User: The target is a periplasmic heavy metal sensor from Candidatus Firestonebacteria.

Target sequence: MIDKISSSLNLTEEQKKKAVEIKEEILNKNKELRKSESKKDREIEEAFSKQIKNDKFDEKAVNKLLDAKIEGMEEMRRFMIMELKKFHAVLTPEQRIKLSDILKEIGARRGPKMKKETGR

Starting binder sequence: DDDDDDDDSSYERFWDKLFTVLPDVDPEVFNIVTFYSMLEGNGDYHEILEPLEEFLEENGLDDVVEFLFEDD

Here is the predicted structure of the unmutated complex.
């Protein structure tokens, strides 16, 4: 519905092209990080299983793998901030205000009070 | 070897689900949703999904909402 501001920024053709580039960068980065994260998840699970079986529990080895997983999550967040900065730079001042309003409008929805149900 | 099956892999995380179903979405909507999710992502991803539901439905993305809210 148009009154729900579904494509509310009214991007120019040049701005749309930049938005596509940003989208592609985000998709590619996520693909790279998820592949690395899946490997880390398997390594953590295997390391934990191995430690339980051994007479000697090496907590430092397990913590090192967990620390690497946390670093990957932080890398994605830093990347997303850089992409937001790019998108912000593409927008006019009026469009930036609208973006802020859209983000607040989404967040102003009621909290998680409803169970997931079909027919919502 | 089985690296090219990323699209076939079942990703349980919010980002993988979102990126699986949004290839056709208007880049503006894609960027808004992902930036919102990043800005609000300090806690439980379920808290992020609920506010997004109506916005996605208003943008004709009911399939995305249904996919994101299927079983954990």
């Amino acid at each position: 519905m148009i009154d729900k501001i579904s494509s509310s920024l009214n991007l120019t053709e040049e701005q749309k092209k930049k938005a596509v580039e940003i989208k592609e960068e985000i998709l590619n980065k996520n693909k790279e990080l998820r592949k690395s994260e899946s490997k880390k998840d398997r390594e953590i699970e295997e390391a934990f299983s191995k430690q339980i079986k051994n007479d000697k529990f090496d907590e430092k080895a397990v913590n090192k793998l967990l620390d690497a997983k946390i670093e990957g999550m932080e890398e994605m967040r830093r990347f997303m901030i850089m992409e937001l900065k790019k998108f912000h730079a593409v927008l006019t001042p009026e469009q930036r205000i609208k973006l802020s309003d859209i983000l607040k409008e989404i967040g102003a929805r009621r909290g998680p009070k409803m169970k997931k149900e079909t027919g919502r | 070897d089985d690296d090219d099956d990323d699209d076939d892999s079942s990703y349980e995380r919010f980002w993988d689900k979102l990126f699986t179903v949004l290839p056709d979405v208007d880049p503006e909507v894609f960027n808004i949703v992902t930036f919102y999710s990043m800005l609000e992502g300090n806690g439980d991803y379920h808290e992020i999904l609920e506010p997004l539901e109506e916005f996605l439905e208003e943008n004709g993305l009911d399939d995305v909402v249904e996919f994101l809210f299927e079983d954990d």

Model: The structures and outcomes that follow are a model's predictions, plausible but untested by experiment.

User: With the starting binder as the baseline, how does its Y11→H, E47→M mutant compare on binding?

Model: It is predicted to fall behind. The binder's Y11, in helix 1, only grazes target R34, and E47, in helix 3, has no lasting contact. The mutant cannot be placed reliably, and those sparse contacts don't explain why.

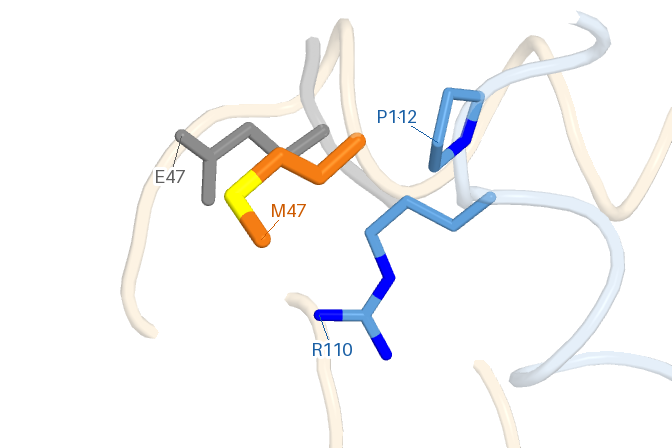
E47→M near target R110 and P112, with the old side chain gray, the new one orange and target residues blue. The close-ups each come from a single predicted structure, whose polar contacts are dashed; some don't hold up in repeat predictions, and the text doesn't count them.

User: Would F30→I with M38→N make binding worse or better?

Model: Far worse, the model predicts, with no dependable pose. In binder helix 2, F30 lies against target K23, I26 and L27, and M38 against M80 and I81. Shrinking one and making the other polar probably weakens this greasy contact, though either swap could dominate.

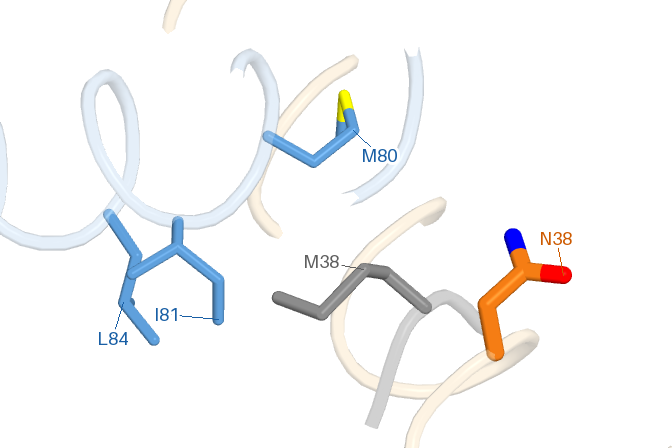
M38→N, overlaid on the baseline pose, with target M80, I81 and L84.

User: What do R13→Y and F19→R do to complex formation?

Model: It is predicted to be strongly disfavoured, with no clear placement. Both sit in binder helix 1, where R13 has no steady partner but F19 covers target I26, L27 and N30. Arginine's charge may suit that largely nonpolar patch poorly.

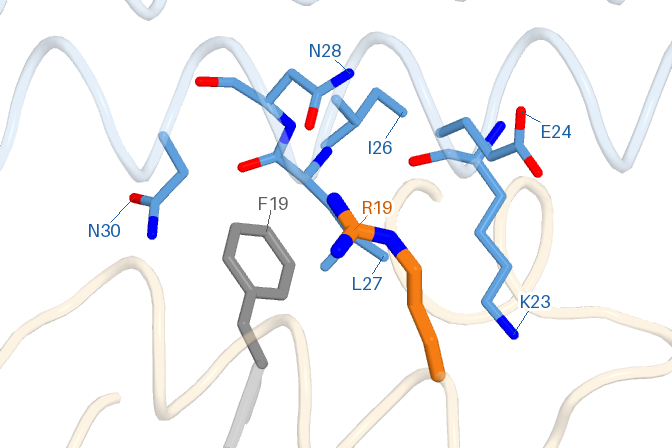
F19→R, overlaid on the baseline pose, with target I26, L27 and N30.

User: I need a binder at least as good as the baseline. Does M38→E with E70→Q qualify?

Model: No, it is predicted to fall far short, and its pose is uncertain. The binder's loop residue E70 has no regular contact, so suspicion falls on M38. As with asparagine, a polar replacement seems ill suited to target M80 and I81.

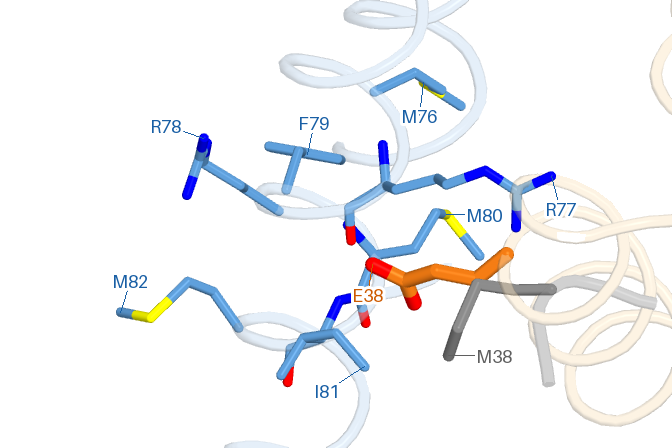
M38→E, overlaid on the baseline pose, with target R77, M80 and I81.

User: Does F35→L with N42→E give the target a stronger partner?

Model: No, a weaker one in the prediction. F35, in binder helix 2, nestles among target M80, E83, L84 and F87, while loop residue N42 brushes R77. Without a reliable mutant pose, the loss cannot be assigned to either swap.

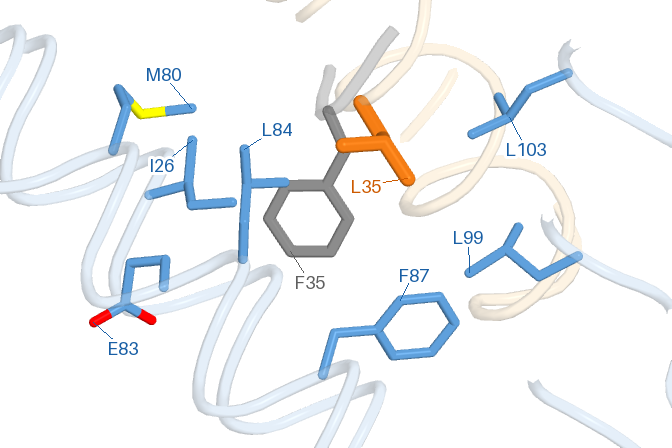
F35→L with target M80, E83, L84 and F87.

User: How does Y36→F with E53→V stack up against the baseline?

Model: Roughly level in predicted binding. Either ring at binder position 36, in helix 2, meets target L103, I106 and G107, suggesting the hydroxyl is dispensable. Position 53, in helix 3, stays off the target. The baseline is unchanged.

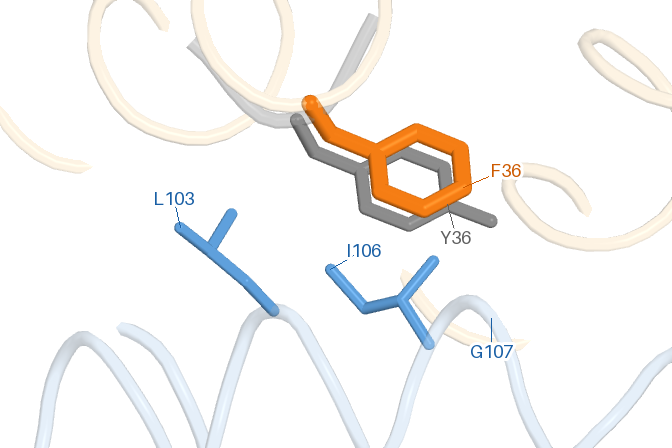
Y36→F with target L103, I106 and G107.

User: Would E28→W plus V65→Q help or hurt?

Model: They are expected to hurt, leaving no trustworthy pose. E28, early in binder helix 2, touches target S7, L9 and L11 and hydrogen-bonds to the backbone of S8 and L9. Tryptophan probably cannot reproduce those bonds. V65, in helix 4, has no consistent contact.

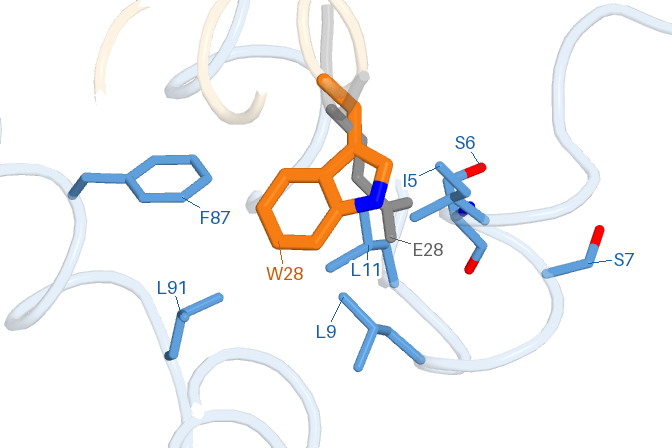
E28→W with target S7, L9 and L11.

User: What is the outlook for the complex with F30→W and N59→D?

Model: It is predicted to be disfavoured. The binder's W30 still meets target K23, I26 and L27, while position 59, in helix 3, trades S6 for K4 and I5, bonding to the I5 backbone. The pose shifts and binder P27 loses target K23, perhaps to accommodate the larger ring.

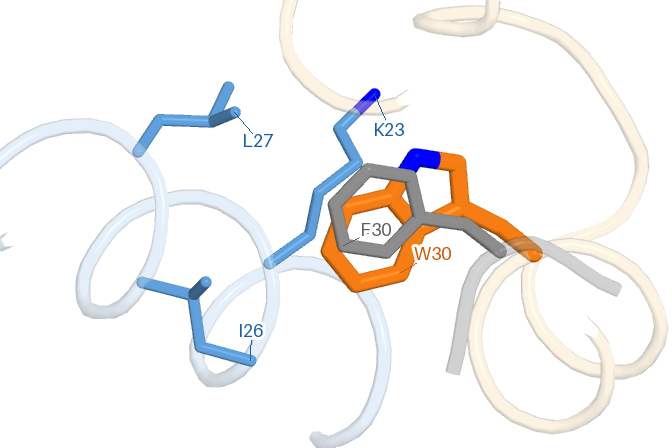
F30→W with target K23, I26 and L27.

User: Does Y11→W with V25→Q at least match the baseline?

Model: No, predicted binding is far poorer, with no settled pose. Binder Y11 hardly reaches target R34, and loop residue V25 bonds to target K23 through the backbone, which glutamine could also do. The contacts leave this drop unexplained.

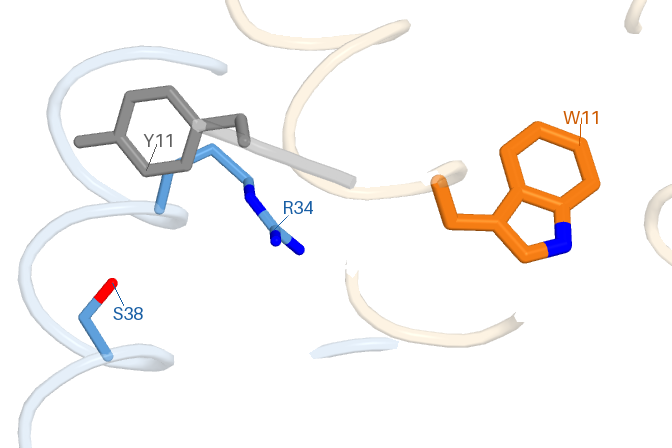
Y11→W, overlaid on the baseline pose, with target R34 and S38.

User: Would P23→E with N31→L make a stronger partner?

Model: Yes, stronger by prediction, and this mutant becomes the baseline. Binder position 23, ending helix 1, keeps its backbone bond to target K23. In helix 2, position 31 exchanges a hydrogen bond to the target's A19 backbone for nonpolar contact with A19, I22 and F87. Filling that pocket plausibly helps, even with binder E12 now near the like-charged target E37, but neither swap is tested alone.

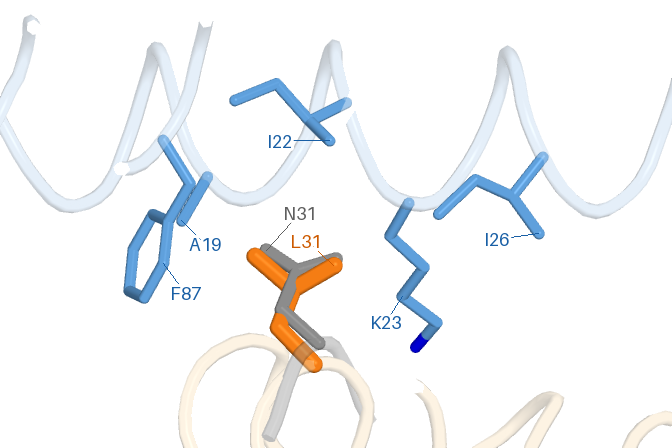
N31→L with target A19, I22 and F87.

User: Where does L39→F with F55→R stand against the new baseline?

Model: Behind it in predicted binding. Binder position 39, in helix 2, loses its faint touch on target L103. In helix 3, R55 keeps target I106 and forms a salt bridge with E105, but gives up I102. The bridge may not repay the lost nonpolar cover.

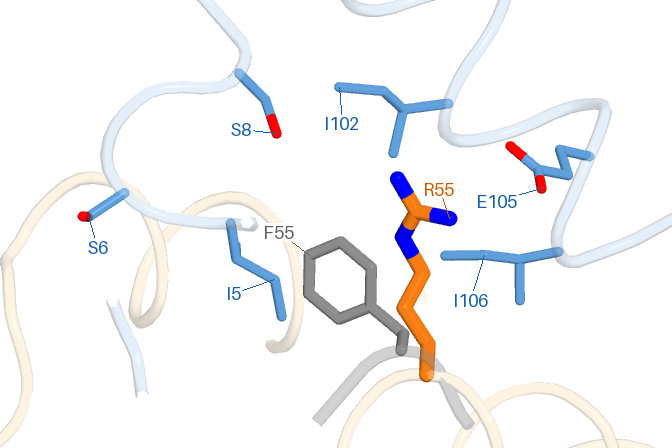
F55→R with target I102, E105 and I106.

User: Is binding better or worse with E28→L and F30→Y?

Model: Worse, according to the model. The binder's L28 reaches target I5, S6, L9, L11 and F87 but forfeits glutamate's bonds to the target backbone, which may matter more. Y30 keeps phenylalanine's partners, while binder E54 loses its salt bridge to target R109.

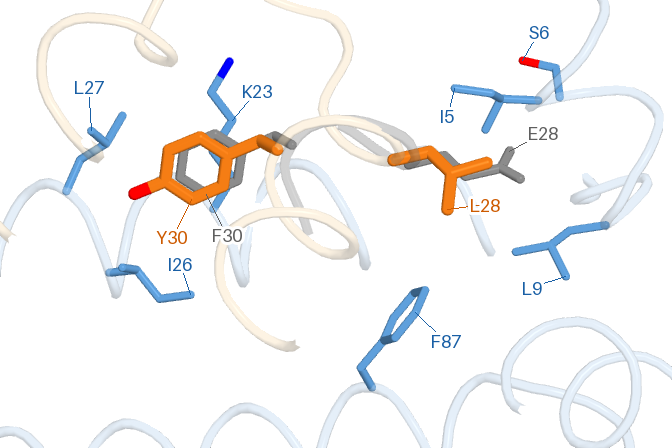
E28→L and F30→Y with target L9, K23, I26, L27 and F87.

User: How do F19→L and P51→D affect complex formation?

Model: It is predicted to be favoured, and both swaps enter the baseline. The binder's L19 keeps target I26 and N30 but releases L27. In helix 3, D51 retains proline's contacts with target I106 and R110, adding a salt bridge and a backbone hydrogen bond to R110. Binder W15 also gains target N30, M76 and M80. The charge pairing probably contributes, though the credit cannot be divided.

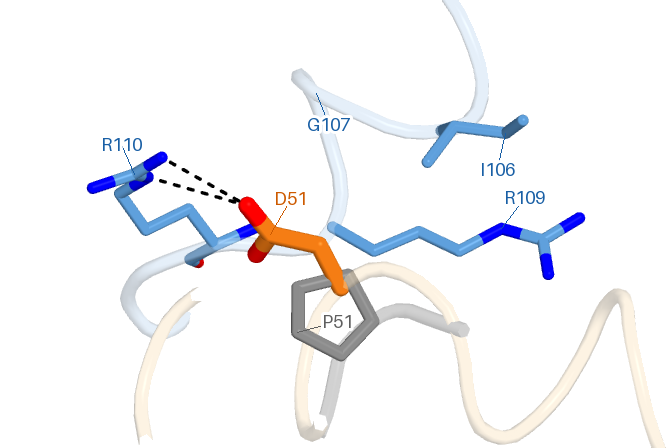
P51→D with target I106, R109 and R110.

User: Does Y36→I with D51→R hold the baseline's level?

Model: No, it is predicted to fall well below. The binder's R51 loses every link to target R110, plausibly through charge repulsion. I36 keeps target L103 and I106 but misses G107, and binder W15 loses its bond to target N30.

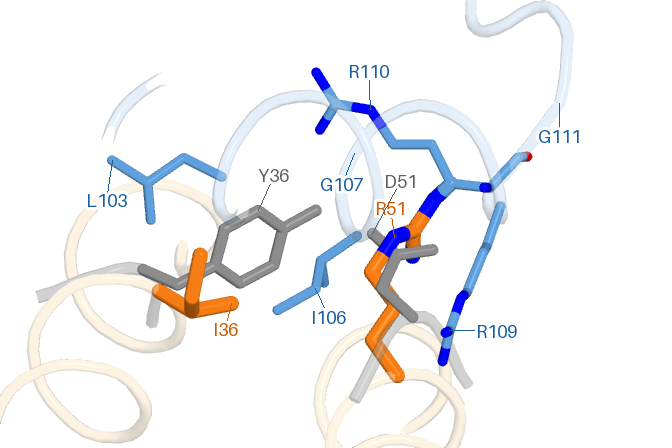
Y36→I and D51→R with target L103, I106, G107 and R110.

User: Does the target get a stronger partner from D16→N and E57→R?

Model: Yes, the model predicts so, and the baseline takes both swaps. In binder helix 1, N16 still bonds to target N30 and rests against R34, but the salt bridge is gone. Position 57, in helix 3, has no steady contact either way, and binder L19 loses target I26. These contacts don't account for the gain.

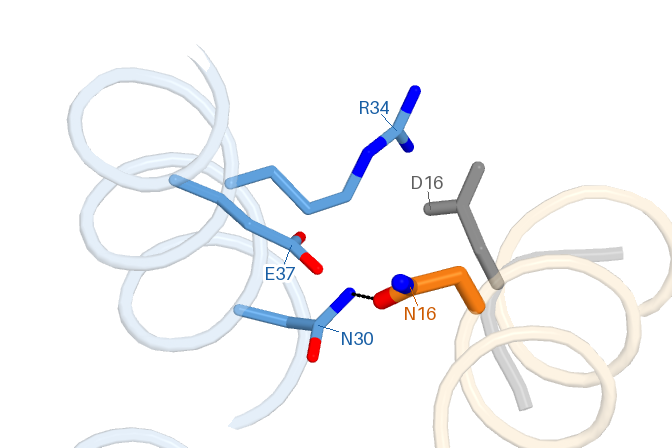
D16→N with target N30, R34 and E37.

User: How does the F35→S, F55→Y mutant compare?

Model: About level in predicted binding, so the baseline stays. The binder's small S35 only skims target M80 and L84, while Y55 adds I102 to its contact with I106. One swap may offset the other, or the ring at 35 may matter less than its many neighbours suggest.

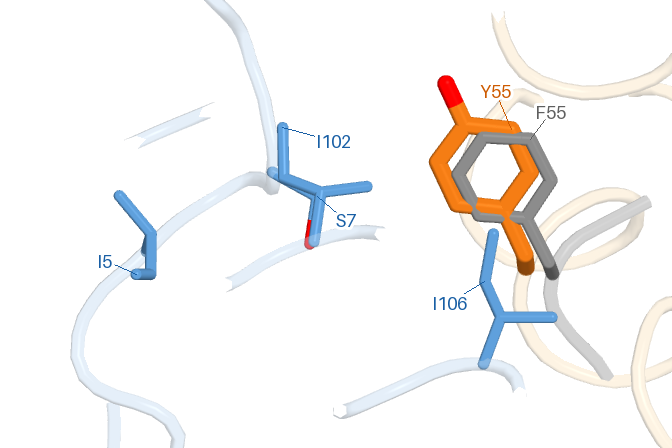
F55→Y with target I102 and I106.

User: Would L31→K with L52→A weaken binding or strengthen it?

Model: Weaken it greatly, in the prediction, with no credible pose. Lysine would bring a charge into the target's A19, I22 and F87 pocket, and alanine shortens the side chain in binder helix 3 that meets target I106. Both are plausible costs.

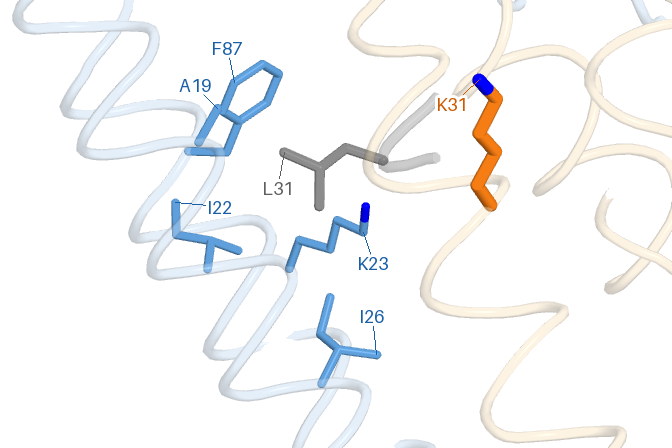
L31→K, overlaid on the baseline pose, with target A19, I22 and F87.

User: What happens to complex formation with D24→L and E40→N?

Model: It is predicted to be essentially unaffected, and neither swap is kept. Binder loop position 24 just grazes target K23 either way. In helix 2, N40 loses glutamate's salt bridge to target R110, perhaps tolerably because binder D51 also pairs with that arginine.

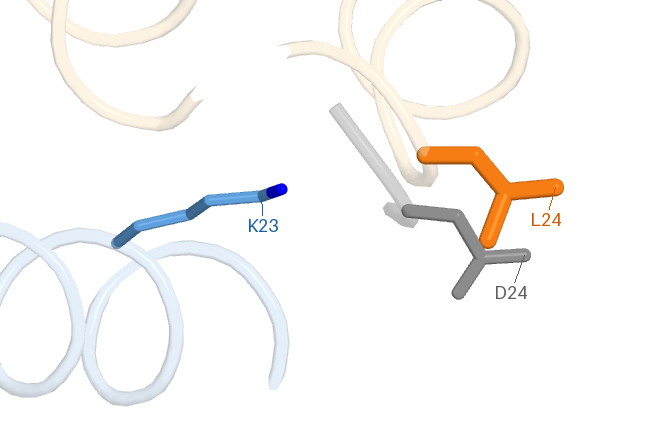
D24→L with target K23.

User: Which design is best overall?

Model: The one carrying D16→N, F19→L, P23→E, N31→L, P51→D and E57→R. It is predicted to bind far better than the start, with a confidently modelled interface in which binder E23 also forms a salt bridge with target K31.

Final sequence: DDDDDDDDSSYERFWNKLLTVLEDVDPEVFLIVTFYSMLEGNGDYHEILEDLEEFLRENGLDDVVEFLFEDD

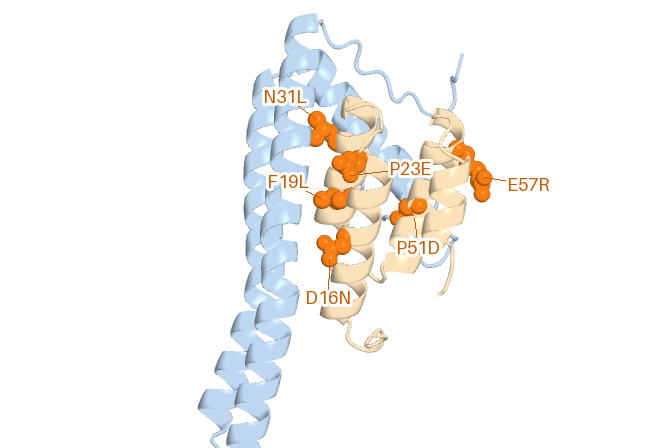
The final complex, with the target pale blue, the binder pale orange and the changed side chains as orange spheres.

User: What does this target want from a binder?

Model: The predictions favour a nonpolar core centred on binder helix 2: F30 against target I26 and L27, leucine at 31 against A19, I22 and F87, an aromatic ring at 36 against L103 and I106, and M38 against M80. Leucine suits binder position 19, and L52 and a ring at 55 cover target I106. F35 is well surrounded, yet serine is tolerated there alongside Y55.

Around that core, they favour binder E28 bonding to the target's S8 and L9 backbone, and an acid at 51 facing target R110. The salt bridges from binder positions 16 and 40 appear dispensable.

They argue against positive charge at binder positions 19, 31, 51 and 55, polar residues at 38, and replacing E28 or F30. Every mutant pairs two swaps, so each single-position preference remains an inference.